The target was shikimate kinase from Propionibacteriales, an enzyme that phosphorylates shikimate on the route to aromatic amino acids. Its binding site spanned several helices and loops, mixing hydrophobic patches with many charged side chains.

Target sequence: MHVVLLVGPQAVGKMSVGRRLCARTGYRLHHNHAAIEALLETFRWDEPAFGRLKDEIRRRVVEEAVAADLPGLVLTFVWAFDVPGDAEVARAMLAPAVDAGVRVDVVELWADEATRLTREGTAERLEAKASKRDQEFARQDLVQSGRRHRLSTDAEHPLPLDLPHLRLDTSALTADQAAALICERLGLVTSGATPPPRAGARSERPGVDQSE

Starting minibinder, 93 residues: SEEAKRDIKNFINRVRRIIDDYLEGKISYKQFKLKLEDALDDLVQAIGGKKGNFIDAMEILFGGVYKSKEDAEKLKKKFEKIAEQRLEVVENQ

Folding the sequences together gives this model.
Amino acid sequence: MHVVLLVGPQAVGKMSVGRRLCARTGYRLHHNHAAIEALLETFRWDEPAFGRLKDEIRRRVVEEAVAADLPGLVLTFVWAFDVPGDAEVARAMLAPAVDAGVRVDVVELWADEATRLTREGTAERLEAKASKRDQEFARQDLVQSGRRHRLSTDAEHPLPLDLPHLRLDTSALTADQAAALICERLGLVTSGATPPPRAGARSERPGVDQSE
Amino acid sequence: SEEAKRDIKNFINRVRRIIDDYLEGKISYKQFKLKLEDALDDLVQAIGGKKGNFIDAMEILFGGVYKSKEDAEKLKKKFEKIAEQRLEVVENQ
Repeated sequence: MHVVLLVGPQAVGKMSVGRRLCARTGYRLHHNHAAIEALLETFRWDEPAFGRLKDEIRRRVVEEAVAADLPGLVLTFVWAFDVPGDAEVARAMLAPAVDAGVRVDVVELWADEATRLTREGTAERLEAKASKRDQEFARQDLVQSGRRHRLSTDAEHPLPLDLPHLRLDTSALTADQAAALICERLGLVTSGATPPPRAGARSERPGVDQSE
Repeated sequence: SEEAKRDIKNFINRVRRIIDDYLEGKISYKQFKLKLEDALDDLVQAIGGKKGNFIDAMEILFGGVYKSKEDAEKLKKKFEKIAEQRLEVVENQ
């Protein structure tokens, strides 16, 4: 059995990549969205019970997937890498797999800001940022001041977990191409999918649809 | 902190505008999803380790499919409930 944790900003299309990865490998996507959303009908987001049940559901799905010996499980997580609390949440969620000796890989997806602005909807992103810039001038100062939390690792700030870590530049990749590259880099068996992109595939323009 | 309070309020107002623009036909479904993604990433980057259960609730809510006007109106109602709860917490800090 294999567990793959997809991390990075929401805008890199982690869920779209996760869906394509599952389609290529037969792995299951941890999409417990409906169950966790239903908790908000009973509990406020700020009540301790919501937090405990949400974390328990995420962890218990991993535990049951391990016990059932599924081929693989793909998870997503939004991680602020310079904040220790997020590392603790990620560790607790993965613990059932790690403790059972299951293969666990963390796959970090990233793209530079210019590349995200060239995706489909670029005019709308630029318009949104211009409007937000008028209302959120202090946020631009925050970026320049360096107070902005990190959504990506770098050479000086590695993944704060002792797990295998693959960092992928998705700047020139579609969600399907990113999934193919993950399969290649991790040595995953695929079900007749298109071969993973080569380094030259990074010359392909971004902007293909990566939505759900 | 006062900076975090401002970041939360700005996020909520930004999402309200995005949903209203979509409901009014001013933006496409693809634009709508992209703008929600950007808003959430900007908030996470601004408040980081305080993201907690609120950010998780937003990520879960924004991950749904809301192509019809009816579905987008349901999203708006759910978002406003969670946002009002978050503003209550902000005011008590």

Binder helix 2 initially ran past target Q10, V78 and the loop around R148, while helices 3 and 4 covered target H33, L40, W45 and K54. All structures and effects on binding described here were computed with a model, not measured.

Trial 1 applied Q45D + V89Y to the starting design, and predicted affinity was far lower. On helix 2, Q45 had hydrogen-bonded to target R148 and H149, while V89 on helix 4 had rested against target W45 and D46. A shorter aspartate may have fallen short, or tyrosine may have been too bulky, but the variant could not be placed reliably.

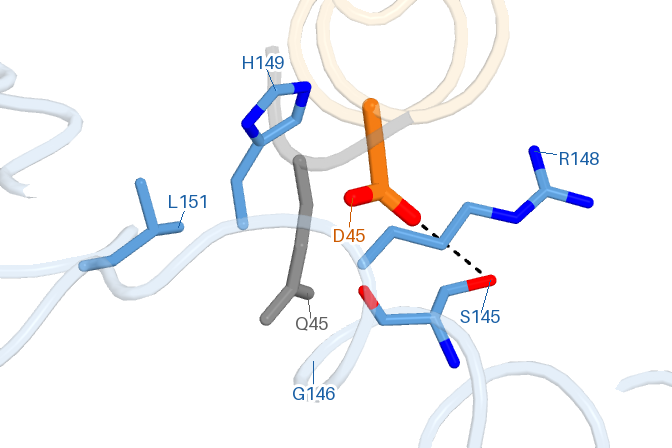
Q45D near target R148, H149 and L151, with the old side chain gray, the new one orange and target residues blue. Each close-up shows one of several predicted models, with close polar atoms joined by dashes; a bond that most other predictions lack is treated as absent in the text.

Trial 2 made I82V + R86A on helix 4, and the predicted effect was positive. Both smaller side chains stayed in contact with target W45, and V82 added a backbone hydrogen bond to it. Less bulk may have let the tryptophan settle closer, though neither mutation was tested alone. The pair was carried forward as the running best.

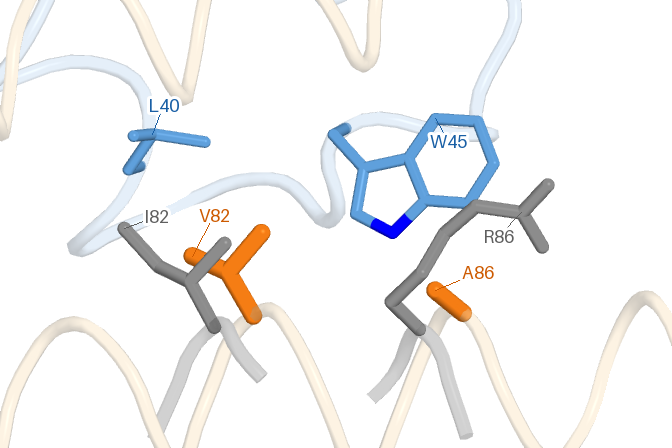
I82V + R86A beside target L40 and W45.

With N53M + D56S in trial 3, predicted affinity was much lower. On helix 3, N53 had hydrogen-bonded to target K54, and D56 had formed a salt bridge with it. No dependable binding mode emerged, plausibly because the lysine was deprived of these polar partners.

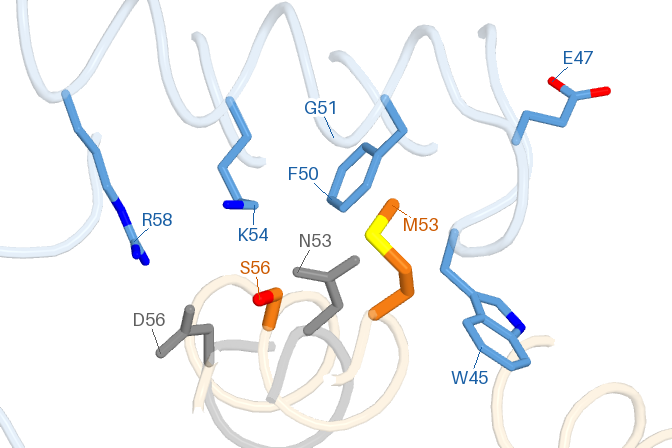
N53M + D56S with target W45, F50, K54 and R58.

Trial 4 tested I60A on helix 3, and predicted affinity was far higher. Isoleucine had touched target H33, I36 and E37; alanine kept H33 and I36. The binder shifted, and its R6 gained a salt bridge to target D141, while its D56 lost one to target R58. The branched side chain had probably been too large for this spot. I60A joined the running best.

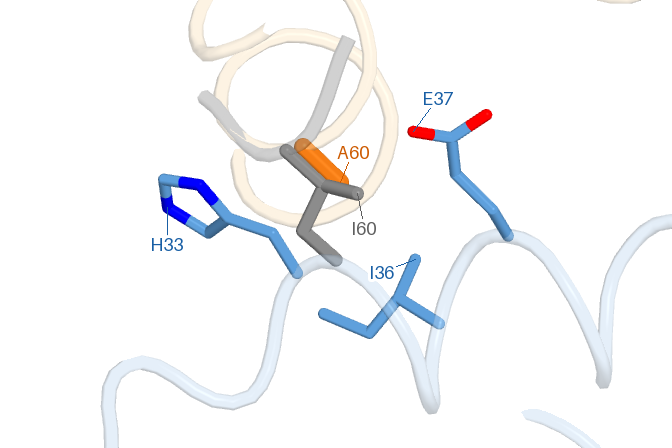
I60A facing target H33, I36 and E37.

In trial 5, E59D + K78T had a negative predicted effect. On helix 3, aspartate preserved the hydrogen bond to target Q10 but traded packing against target Q10 and H33 for V78. On helix 4, threonine gave up the salt bridge to target E37. Either loss of reach could have contributed.

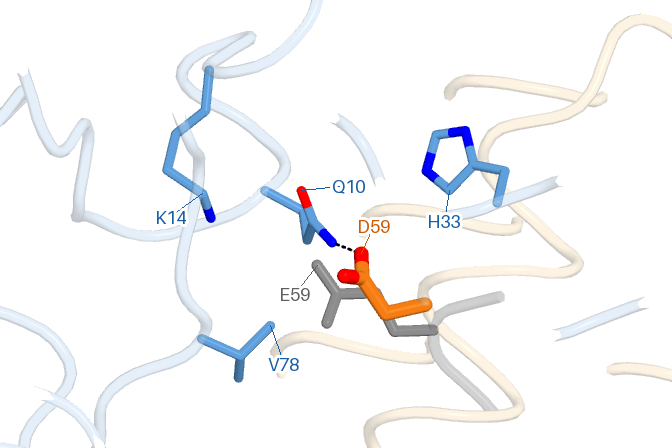
E59D among target Q10, H33 and V78.

Trial 6 introduced Q85M on helix 4, with a strongly negative predicted effect. Methionine lay against target R44 and W45 as glutamine had, but the binder moved and lost salt bridges to target D141 and E120. A polar amide may suit the neighboring arginine better, although the local contacts did not explain so large a drop.

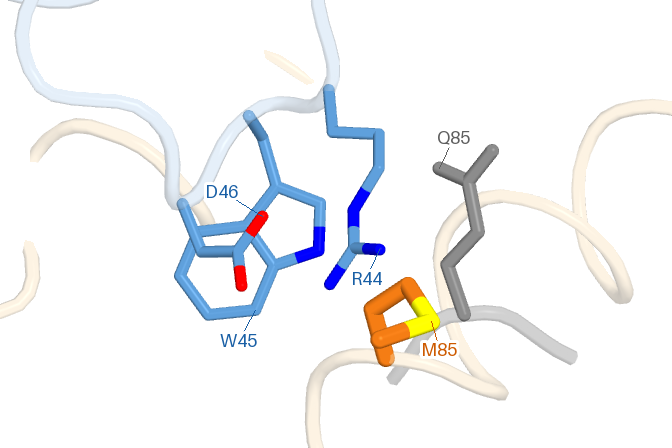
Q85M next to target R44, W45 and D46.

Trial 7 combined E59Y + A60Q on helix 3, and predicted affinity was far lower. E59 had contacted target Q10 and H33, and A60 target H33 and I36; the variant's placement was too uncertain to assign contacts. Renewed crowding at position 60 would fit trial 4, but the tyrosine may also have interfered.

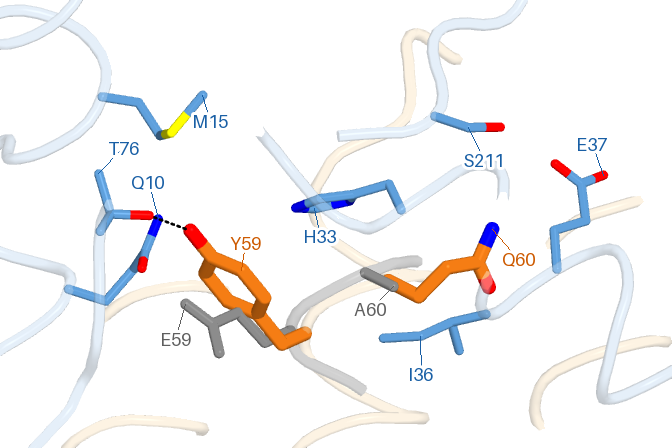
E59Y + A60Q with target Q10, H33, I36 and E37.

After Q31E + Q45E in trial 8, predicted affinity was essentially unchanged. On helix 2, E31 exchanged contacts with target E124 and E127 for a salt bridge to target R125. E45 retained the backbone hydrogen bond to target H149 and paired with target R116, R139 and R148. The cost of stripping water from these charges may have offset the new pairs. Neither mutation was kept.

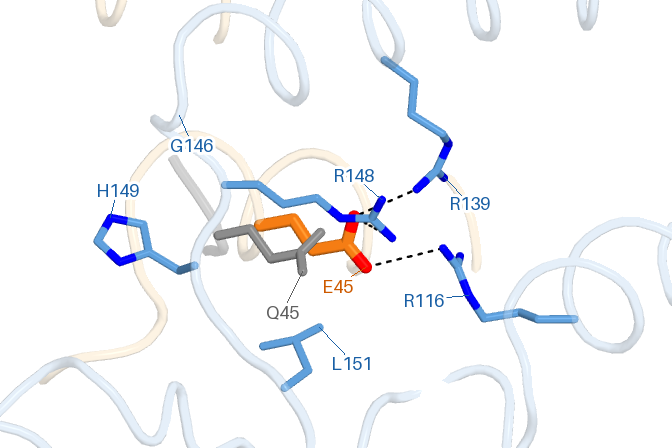
Q45E amid target R116, R139, R148 and H149.

For trial 9, E37F + N53L, the predicted effect was large and negative. On helix 2, phenylalanine stayed against target Q10 but left A11 for R205. On helix 3, leucine lost the hydrogen bond to target K54 and only grazed the surrounding patch as the binder shifted. Together with trial 3, this suggested a need for a polar residue at position 53, though neither trial isolated it.

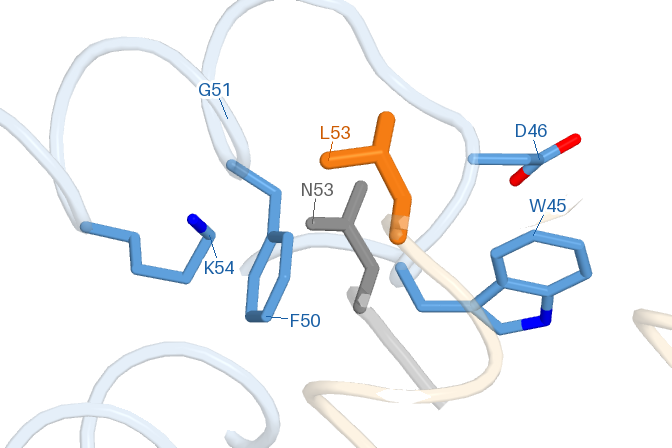
N53L near target W45, F50, G51 and K54.

Trial 10 made F62L + A86E, and the predicted effect was roughly neutral. Position 62 on helix 3 had no lasting target contact with either side chain. On helix 4, glutamate touched target W45 as alanine had, suggesting some latitude there. The binder repositioned, but the running best stood.

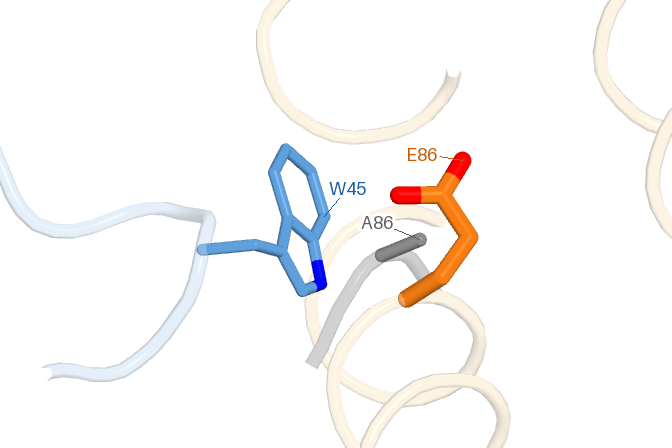
A86E alongside target W45.

L34E, in trial 11, left predicted affinity about level. This helix 2 position moved from target R125 to target E120, without forming a salt bridge. The leucine's hydrophobic contact therefore seemed dispensable, but the mutation was not adopted.

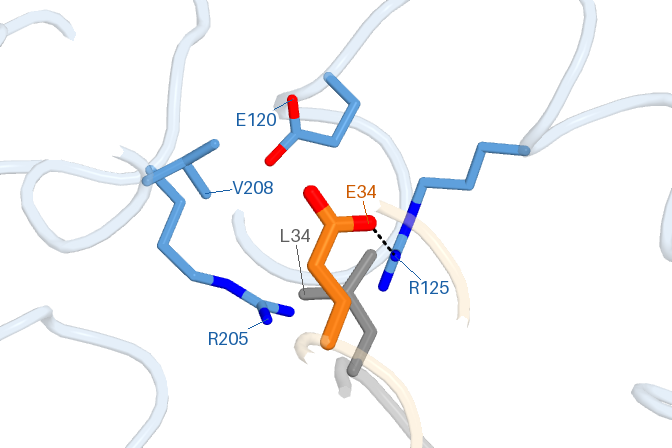
L34E with target E120 and R125.

Trial 12 paired K35E + A86G, with little predicted effect. On helix 2, lysine had only brushed target S131, whereas glutamate formed a salt bridge with target R125. On helix 4, glycine nearly lost touch with target W45, and the binder shifted. Gains and losses may have cancelled, and the pair was dropped.

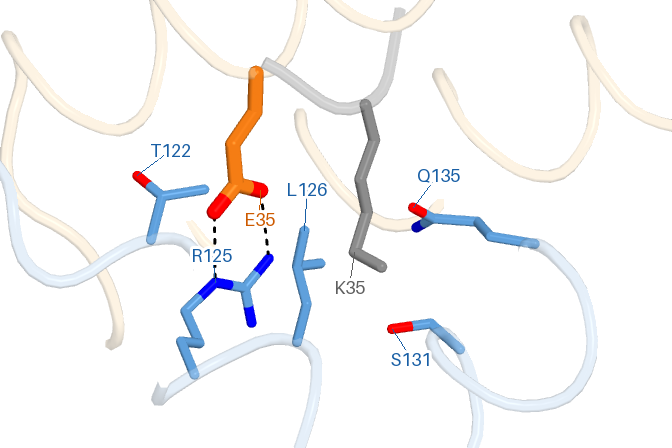
K35E near target T122, R125 and S131.

In trial 13, K35R + V89K gave about the same predicted affinity as the running best. On helix 2, arginine replaced the faint contact with target S131 by a salt bridge to target E120, which binder K30 relinquished. On helix 4, lysine kept valine's contacts and paired with target D46. Such ion pairs may be worth little near solvent, and neither mutation was retained.

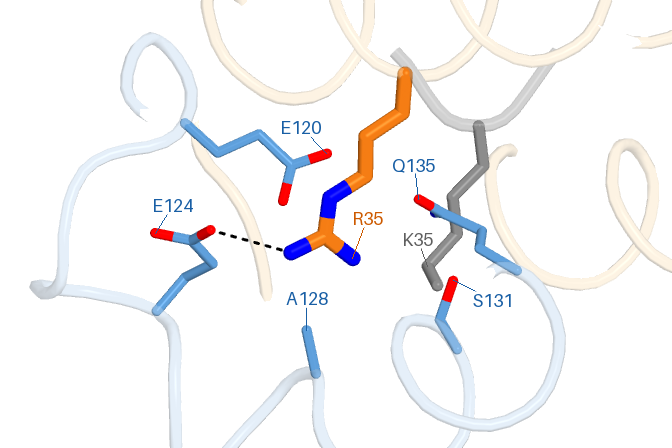
K35R near target E120, E124 and S131.

Trial 14 brought in R14F + V82S, and predicted affinity was lower. On helix 1, phenylalanine made fuller contact with target Q135 than arginine had. On helix 4, serine preserved the backbone hydrogen bond to target W45 but lost valine's packing against it, and the binder moved. Removing nonpolar cover from the tryptophan was a plausible cause, though R14F could not be excluded.

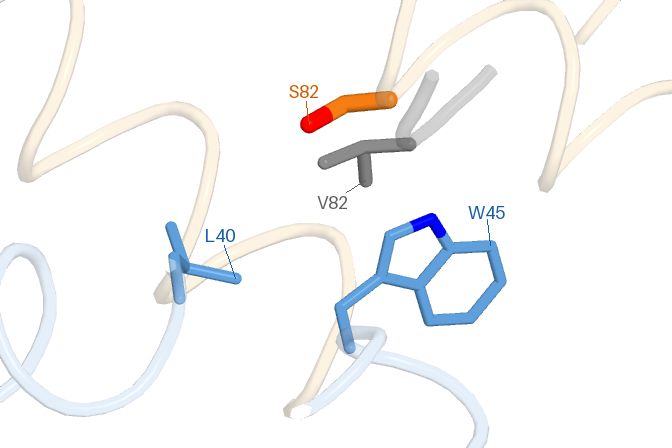
V82S beside target L40 and W45.

With K30S + D38E in trial 15, the predicted effect was negligible. These helix 2 mutations removed salt bridges to target E120 and R116, leaving S30 without a stable partner and E38 skimming target A11. Those bridges apparently contributed little, and the running best was unchanged.

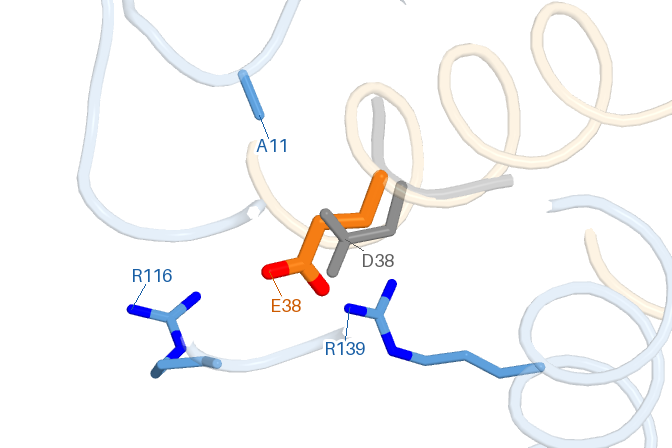
D38E with target A11, R116 and R139.

Trial 16 tested V44M + A46Q on helix 2, and predicted affinity hardly moved. Methionine covered target V78 and L151 just as valine had, suggesting that this patch accepted either hydrophobic shape. Glutamine replaced a marginal contact with target H149 by a backbone hydrogen bond to target R148. The pair was not carried forward.

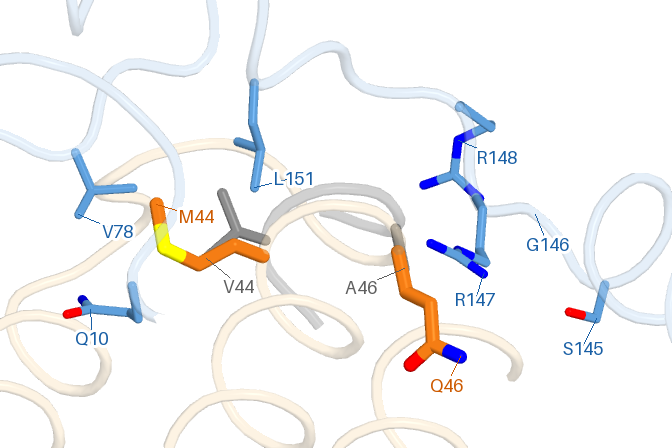
V44M + A46Q against target V78, R148 and L151.

Trial 17 made K51Y + E59I, and predicted affinity was higher. In the loop before helix 3, lysine had lacked a consistent partner, whereas tyrosine reached target W45. On helix 3, isoleucine surrendered the hydrogen bond to target Q10 but still lay against Q10 and H33 and added target V78. Better nonpolar contact at either position could explain the gain, and both mutations were kept.

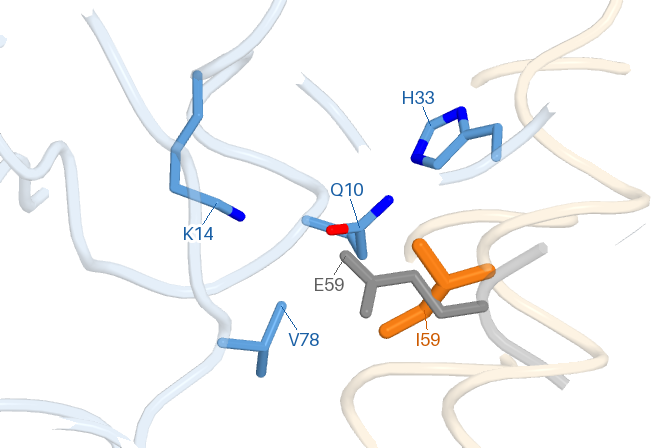
E59I among target Q10, H33 and V78.

The best design overall carried K51Y + E59I + I60A + I82V + R86A. Its predicted affinity was far higher than that of the start, and its interface was modelled with confidence.

Final sequence: SEEAKRDIKNFINRVRRIIDDYLEGKISYKQFKLKLEDALDDLVQAIGGKYGNFIDAMIALFGGVYKSKEDAEKLKKKFEKVAEQALEVVENQ

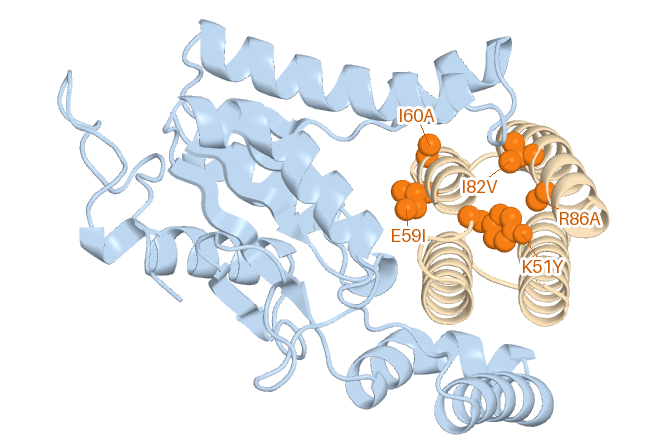
The final complex, with the target pale blue, the binder pale orange and side chains that differ from the start as orange spheres.

Overall, the predictions favored a binder that surrounded target W45 with nonpolar surface: aromatic Y51 and F54, and compact V82, A86 and V89. They favored a small residue at binder position 60, opposite target H33 and I36, the only gain traced to a single mutation. Hydrophobic side chains at binder positions 44 and 59 suited the patch around target V78.

The favored design also retained polar anchors: binder D41 at the backbone of target Q10 and A11, Q45 at target R148 and H149, N53 and D56 at target K54, K78 at target E37, and Q85 beside target R44. Extra salt bridges brought no clear predicted benefit. The clearest things to avoid were bulk at binder position 60 and methionine at 85. Paired mutations also argued, less directly, against hydrophobic residues at 53, aspartate at 45, tyrosine at 89 and serine at 82.